A minibinder for a Knr4/Smi1-like protein

The target was a Knr4/Smi1-like domain-containing protein from Bacteroidales, or possibly one domain of it, with this sequence: MIGTPASDEQVLCAEQELGVKFSSDYIDFIKNFGTAYAGMMINALDGNENVVEETKSLREVHPEVTDTYVISDDGSGNPIMINSKGEVEIYYHDSDAEIKTIAPSLEQYIEDNFPEW

The starting design was an 87-residue minibinder: PSEEELIKEVAEKVIKELKKEFPDVTIEIERIERNGLIIFQLTASDKNGIPIGRVYVFKKKDRIYIFFYGPLFPENAPSFYKNVANQ

Structure prediction before any mutation:
Amino acid sequence: MIGTPASDEQVLCAEQELGVKFSSDYIDFIKNFGTAYAGMMINALDGNENVVEETKSLREVHPEVTDTYVISDDGSGNPIMINSKGEVEIYYHDSDAEIKTIAPSLEQYIEDNFPEW
Amino acid sequence: PSEEELIKEVAEKVIKELKKEFPDVTIEIERIERNGLIIFQLTASDKNGIPIGRVYVFKKKDRIYIFFYGPLFPENAPSFYKNVANQ
């Protein structure tokens, strides 16, 4: 299935369901493209591995995670998330469950990881 | 050439590479404007006319981006990215 851009109503519903505010650059991305590969897969509100389902799955195992939302993974099962400040974080699921900030924003993360043109 | 012409030129290179890698698909190109971006949207369809790939070509901050999705494309950067980027 090809991606479906998110509507304003879908964004508000997802934010309410997760108890978060999506960053403006994530909103712009999902409203323009839906789920799409942008140097890495960025999951939007469409499909089975959408941000709502992936975030809920993480929170079921780690209920202390309450202010982030899961937009991707690193290919090794470590979720990539955005926090309430709009920073991009990776959740290393080893014994200490370390969270590391890897970019100041989704836009910067995409720019940093996108092939040069 | 104008900004739009440069974006379209990249989109046409993507079409050429897609046809080379997937000779049996049909590709339609559409210019759309979404949230202030000029996007050239490519839709690749199988022999039955079913869409199996989507590509978006647009420019932001002096950089042209190619985003894509669909079952035509394997996970991770497919070879056509590499070929277009080196042109």
């Amino acid at each position: 299935m090809i991606g479906t851009p998110a509507s304003d109503e879908q964004v508000l519903c997802a934010e309410q369901e997760l108890g978060v505010k999506f960053s403006s650059d994530y909103i712009d991305f999902i409203k323009n493209f839906g789920t799409a590969y942008a140097g890495m897969m960025i999951n939007a509100l469409d499909g089975n591995e959408n941000v709502v389902e992936e975030t809920k799955s993480l929170r079921e195992v780690h209920p202390e995670v309450t202010d982030t939302y899961v937009i991707s993974d690193d290919g090794s099962g470590n979720p990539i998330m955005i926090n309430s400040k709009g920073e991009v974080e990776i959740y290393y699921h080893d014994s200490d469950a370390e969270i590391k900030t890897i970019a100041p924003s989704l836009e910067q993360y995409i720019e940093d990881n996108f092939p040069e043109w | 050439p104008s900004e739009e012409e440069l974006i379209k030129e990249v989109a046409e290179k993507v079409i050429k590479e897609l046809k080379k890698e997937f000779p049996d698909v049909t590709i339609e190109i559409e210019r759309i404007e979404r949230n202030g971006l000029i996007i050239f949207q490519l839709t690749a369809s199988d022999k039955n006319g079913i869409p199996i790939g989507r590509v978006y070509v647009f420019k932001k901050k002096d950089r042209i981006y190619i985003f894509f999705y669909g079952p035509l494309f394997p996970e991770n950067a497919p070879s056509f990215y590499k070929n277009v980027a080196n042109q």

The site combined the target's N-terminus, a helix and loop running from F29 to A38, and a C-terminal stretch from E107 to W117. The binder's fourth strand lay across it. Binder F68 made a backbone-to-backbone hydrogen bond with target Y37, and binder F67 sat among target F29, F33, Y37, A38, I110 and F114. From the third strand, Y56 and F58 also met target F33, while K61, in a binder loop, formed salt bridges with target E107 and E111.

All structures and outcomes described here were predicted by computation, not measured in a laboratory. Each round made one change to the binder and compared the variant with the incumbent, the best design up to that point.

Round 1 made the change Y65->I in the fourth strand, and the variant ranked far worse. The tyrosine had rested against target I110 and F114, whereas isoleucine reached only F114. Binder Y81 also lost F114, although binder P78 gained target Y37. A short, branched side chain apparently could not replace the broad ring, despite being hydrophobic.

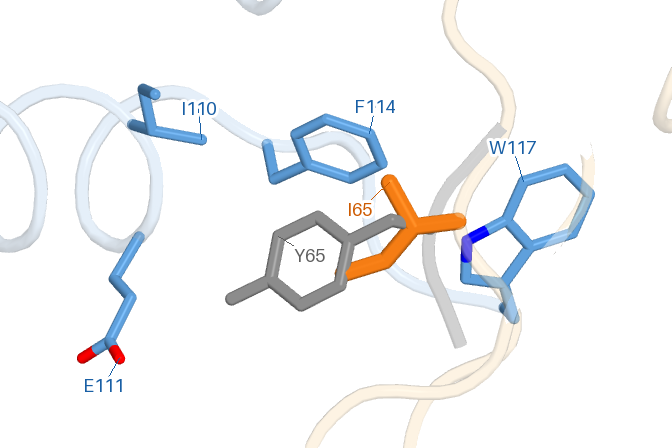
Y65->I, with the old side chain in gray, the new one in orange, and target I110, E111, F114 and W117 in blue. Each close-up shows one of several predicted models, with close polar atoms joined by dashes; a bond that most other predictions lack is treated as absent in the text.

In round 2, R34->L in the first strand ranked worse. Arginine had lain against target N32 and hydrogen-bonded to its backbone. Leucine kept the contact, but its side chain has no hydrogen-bond donor, which probably explained the setback. The neighboring binder residue N35 also lost its packing against N32.

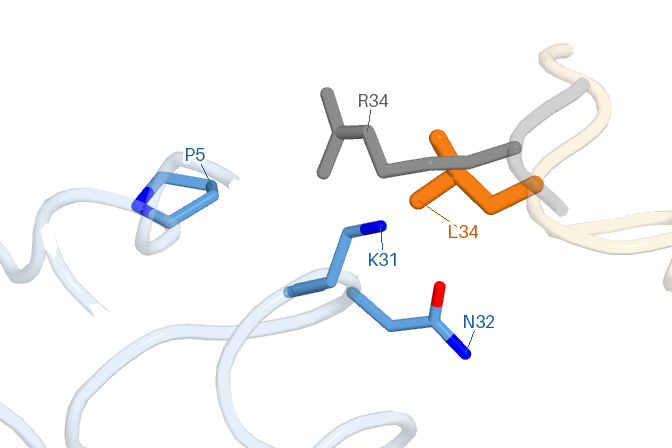
R34->L beside target P5, K31 and N32.

Round 3 tried P78->D in the second helix, which ranked better and became the incumbent. Proline had made no steady contact with the target, and aspartate only grazed target P115. Elsewhere, binder I64 gained target W117 and binder F73 gained target Y37, while binder F67 lost target I110. Replacing the rigid proline may have let the surroundings settle differently, since the aspartate's own contact explained little.

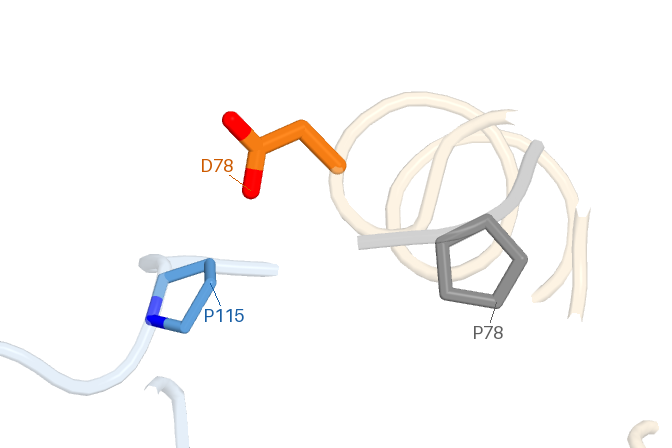
P78->D near target P115, with the old binder laid onto the new pose.

Y81->S, farther along that helix, was expected to hurt in round 4. In the new incumbent, the tyrosine spanned target F114, P115 and W117, and serine retained only W117. Binder V10 and I64 lost their contacts with that tryptophan. The target offered a cluster of rings here, and serine was probably too small to cover it.

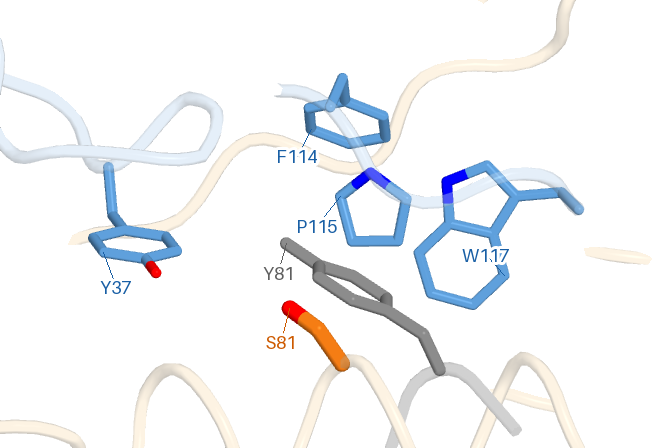
Y81->S with target Y37, F114, P115 and W117.

Round 5 placed P51->E in a binder loop. The variant ranked about the same, and the change was not kept. Both residues lay against target I2, which suggested that this contact did not depend on the proline ring and could tolerate a charge nearby.

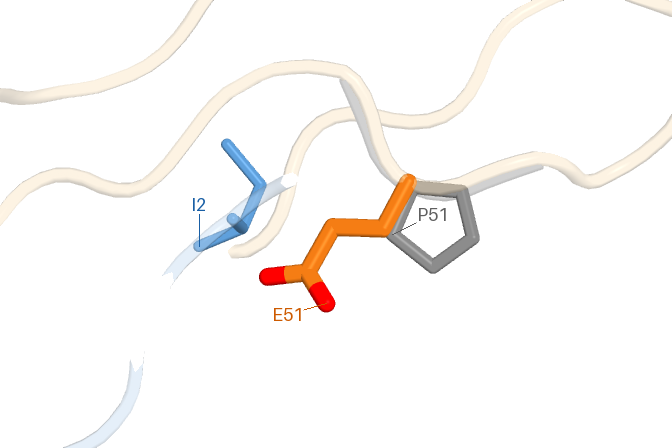
P51->E next to target I2.

In round 6, Y81->E ranked worse. Glutamate kept target P115 but gave up F114 and W117. Binder V10 and I64 again lost W117, and binder F73 lost target Y37. Glutamate is longer than serine, but its charged tip seemed a poor substitute for an aromatic face on this largely nonpolar patch.

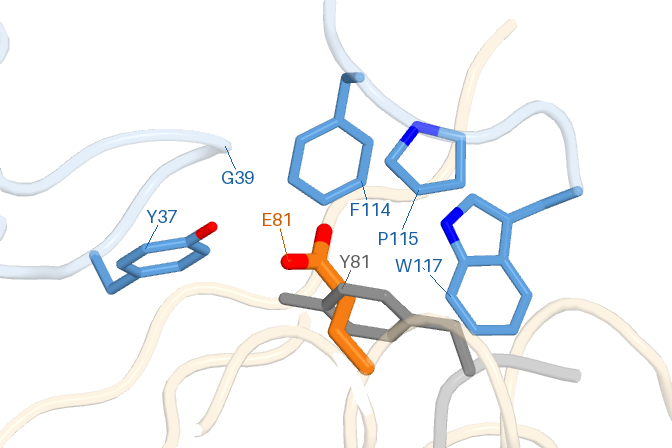
Y81->E with target Y37, G39, F114, P115 and W117.

Round 7 introduced I66->A in the fourth strand. It was expected to help, and it joined D78 in the incumbent. Alanine still touched target W117, as isoleucine had, and V14 in the binder's first helix now reached the tryptophan too. Binder F67 regained target I110, although binder I64 and F68 lost their packing against target W117 and Y37, respectively. The smaller side chain may have made room for the bulky indole to settle between strand and helix.

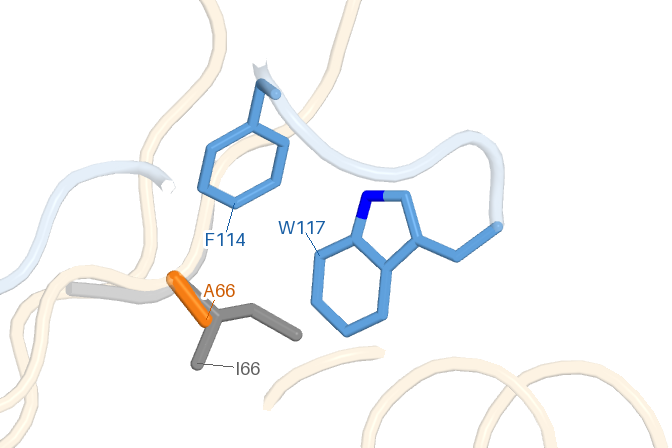
I66->A beside target F114 and W117.

With Y65->L, in round 8, the design ranked far worse. Leucine touched target F114 just as tyrosine did, but a hydrogen bond that the incumbent made from the backbone of I64 to target W117 disappeared. Together with the isoleucine result, this suggested that merely reaching F114 was not enough. Tyrosine's flat ring or its hydroxyl seemed to matter, and these variants did not distinguish the two.

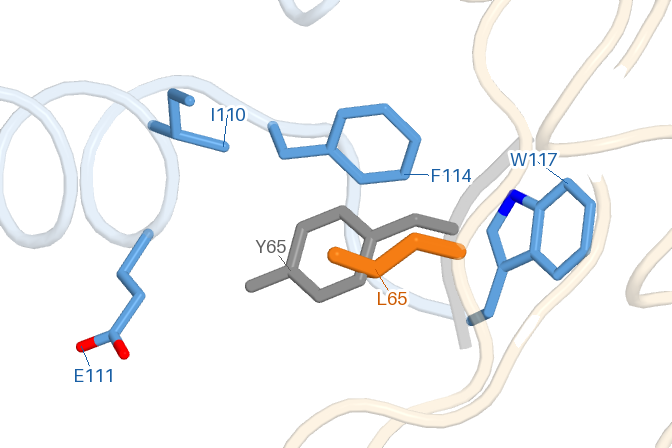
Y65->L among target I110, E111, F114 and W117.

Round 9 repeated Y81->S, now with A66 in place, and it ranked far worse. Here the tyrosine touched target Y37 as well as F114, P115 and W117, while serine only skimmed the last three. Binder F67 and F73 both lost Y37. The penalty exceeded that in round 4, perhaps because the ring now supported more of the interface.

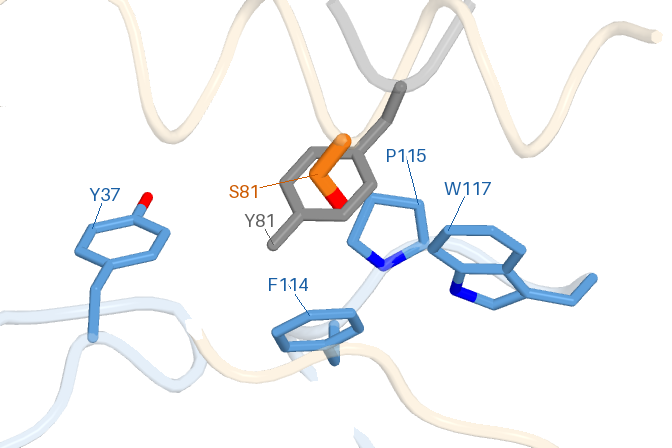
Y81->S alongside target Y37, F114, P115 and W117.

R34->V ranked far worse in round 10. Arginine had still been hydrogen-bonded to the backbone of target N32, something a valine side chain cannot do. The variant could not be placed reliably on the target, so its contacts could not be interpreted.

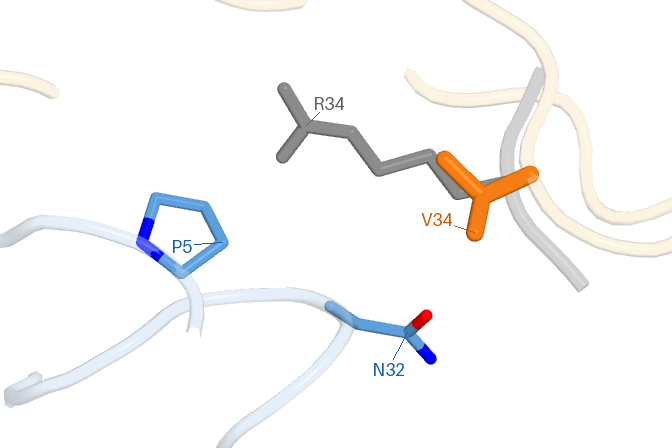
R34->V near target P5 and N32.

In round 11, D78->Y was expected to hurt greatly. Aspartate had only brushed target Y37 and P115, and tyrosine found no lasting partner. Target W117 lost its contacts with binder V10 and A66 and its hydrogen bond with I64, and met binder K13 and E17 instead. The cost may therefore have been indirect, arising from a displaced tryptophan.

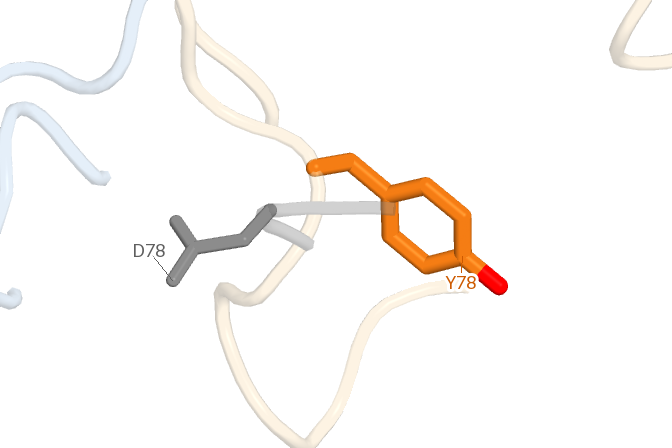
D78->Y, with the old binder laid onto the new pose and no target residue close enough to draw.

Round 12 made R54->W in the third strand, and the result ranked far worse. Tryptophan kept arginine's contact with target I2 and added M1. However, binder F67 lost target Y37 and F114, and binder I64 lost its hydrogen bond to target W117. Extra bulk against the N-terminus may have shifted the binder, adding contact at the edge at the expense of the center.

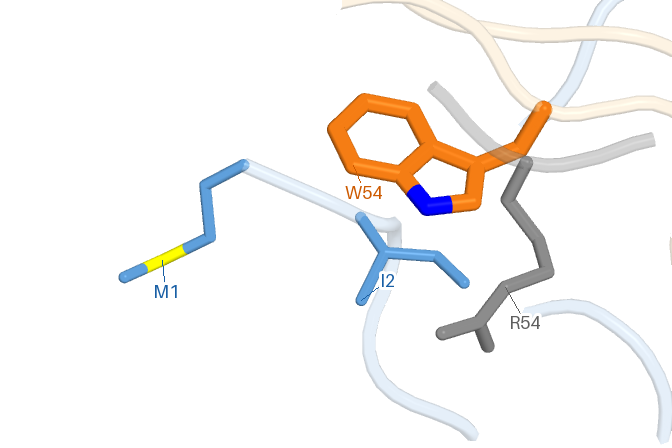
R54->W beside target M1 and I2.

I52->K, in the same strand, left the ranking essentially unchanged in round 13, and the incumbent stayed. Each side chain made only glancing contact with target I2. As at position 51, a charge seemed acceptable at this margin of the site.

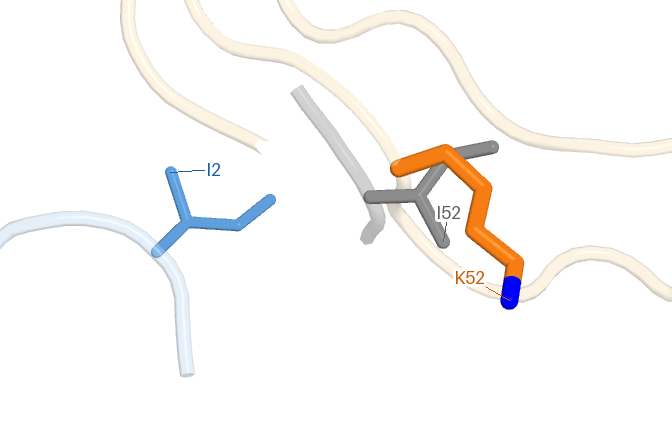
I52->K near target I2.

Round 14 tried R34->N, which ranked far worse. Asparagine did hydrogen-bond to target N32, but it reproduced neither arginine's bond to the backbone nor its packing. New hydrogen bonds from binder D78 and Y81 did not compensate, and binder F67 and F73 lost target Y37. A donor alone was apparently insufficient without arginine's reach and geometry.

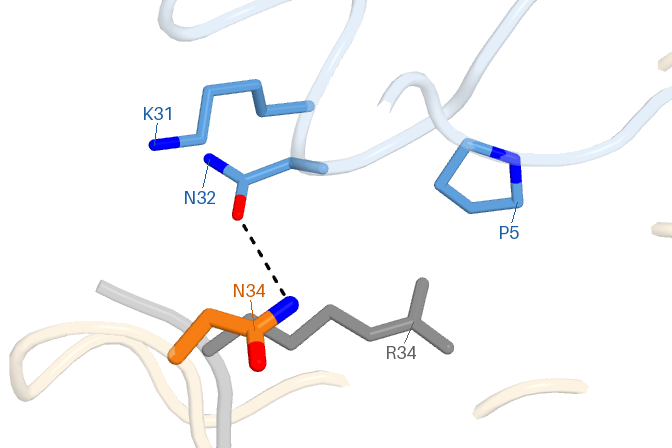
R34->N with target P5, K31 and N32.

In round 15, R34->M was expected to hurt severely. Methionine, long and flexible, lay against target N32 but could not donate a hydrogen bond to its backbone, and binder F67 and F73 again lost target Y37. This complemented the asparagine result: length without the polar tip did not seem to serve either.

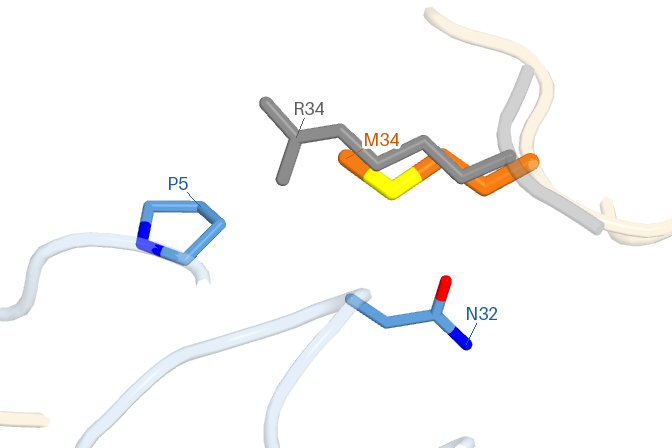
R34->M beside target P5 and N32.

The change in round 16, R34->T, ranked far worse. As with valine, no trustworthy arrangement of the complex emerged. Threonine carries a hydroxyl, but it was presumably too short to take over arginine's bond to the backbone of target N32.

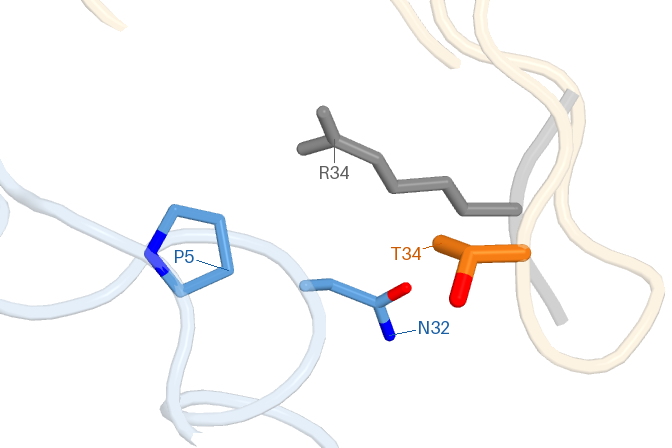
R34->T with target P5 and N32.

Round 17 put G53->Y in the third strand, and the variant ranked worse. Glycine and tyrosine alike scarcely reached target I2, so the contacts did not explain the result. A large ring may have been hard to accommodate within the binder itself.

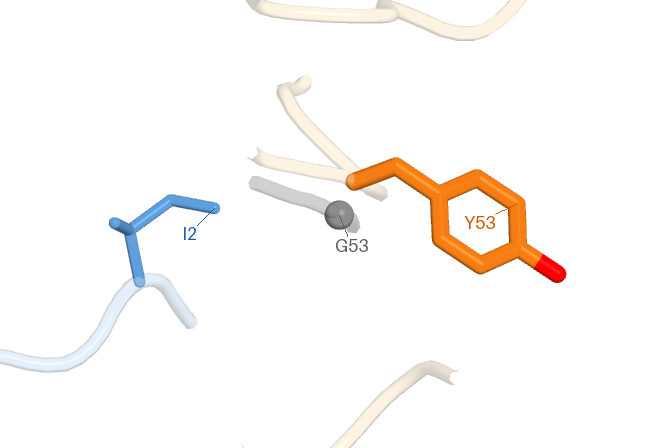
G53->Y near target I2.

Round 18 applied R34->L to the incumbent carrying A66 and D78, where it ranked far worse. In round 2 leucine had at least stayed against target N32, but this time the binder's placement was uncertain. The outcome again fit a need for arginine's hydrogen bond to the target backbone.

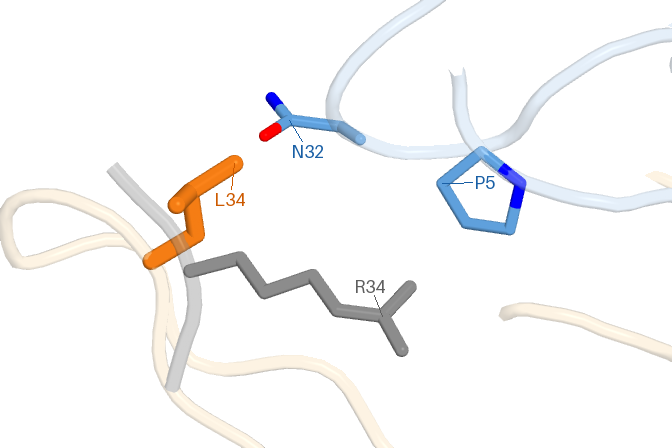
R34->L near target P5 and N32, with the variant laid onto the earlier design's pose.

In round 19, Y69->S in the fourth strand ranked better and was kept. Tyrosine had lain against target I2, G3, T35, A36 and M41. Serine gave up that packing and hydrogen-bonded to the backbones of target G3 and T35. A small hydroxyl close to the strand apparently suited these backbone groups better than a large ring did.

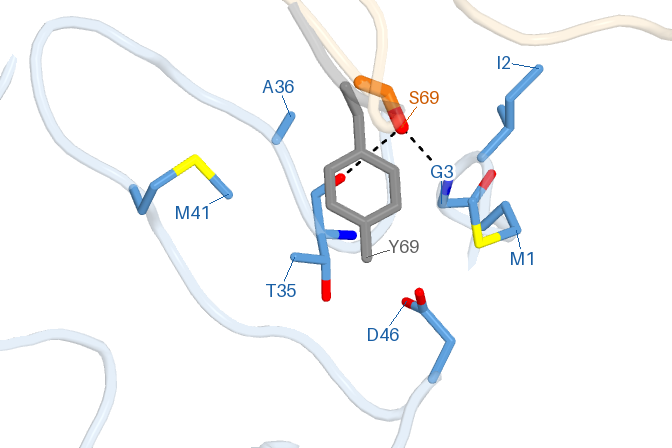
Y69->S among target M1, I2, G3, T35, A36, M41 and D46.

The best design of the series thus carried I66->A/Y69->S/P78->D. It ranked far better than the start, and its interface was predicted with confidence.

Its sequence was: PSEEELIKEVAEKVIKELKKEFPDVTIEIERIERNGLIIFQLTASDKNGIPIGRVYVFKKKDRIYAFFSGPLFPENADSFYKNVANQ

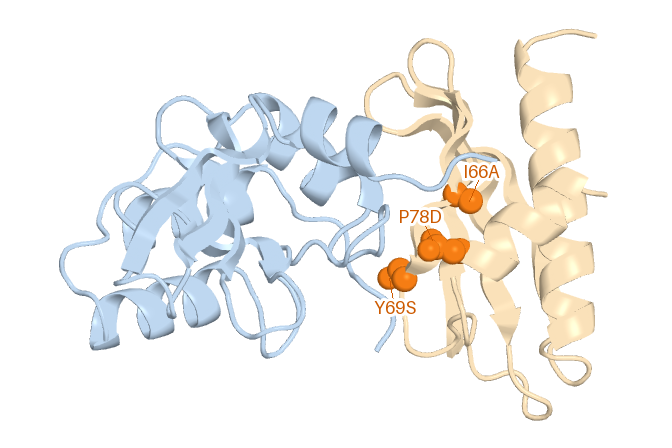
The whole final complex, with the target in pale blue, the binder in pale orange, and the side chains that differ from the start as orange spheres.

For this target, the predictions favored a binder strand that paired with the backbone of target Y37 and set F67 into the neighboring hydrophobic patch. Binder Y56 and F58 covered target F33, and binder K61 met target E107 and E111. These positions were never varied, so their importance was inferred from the modelled structure alone.

Among the binder positions tested, the predictions favored arginine at 34, reaching the backbone of target N32, and tyrosines at 65 and 81, against the target's C-terminal rings. Small residues were preferred at 66, where alanine seemed to leave room for target W117 among binder V10, V14, Y81, V84 and A85, and at 69, where serine bonded to the target backbone. Aspartate ranked best at 78, probably for indirect reasons, while the charges tried at 51 and 52 made little difference.

The predictions disfavored every replacement tried for binder R34, branched aliphatic residues at 65, small or acidic ones at 81, and large aromatics at 53, 54 and 78. Added contact was not in itself expected to strengthen binding, particularly when it came with a disturbed fit around target Y37 and W117.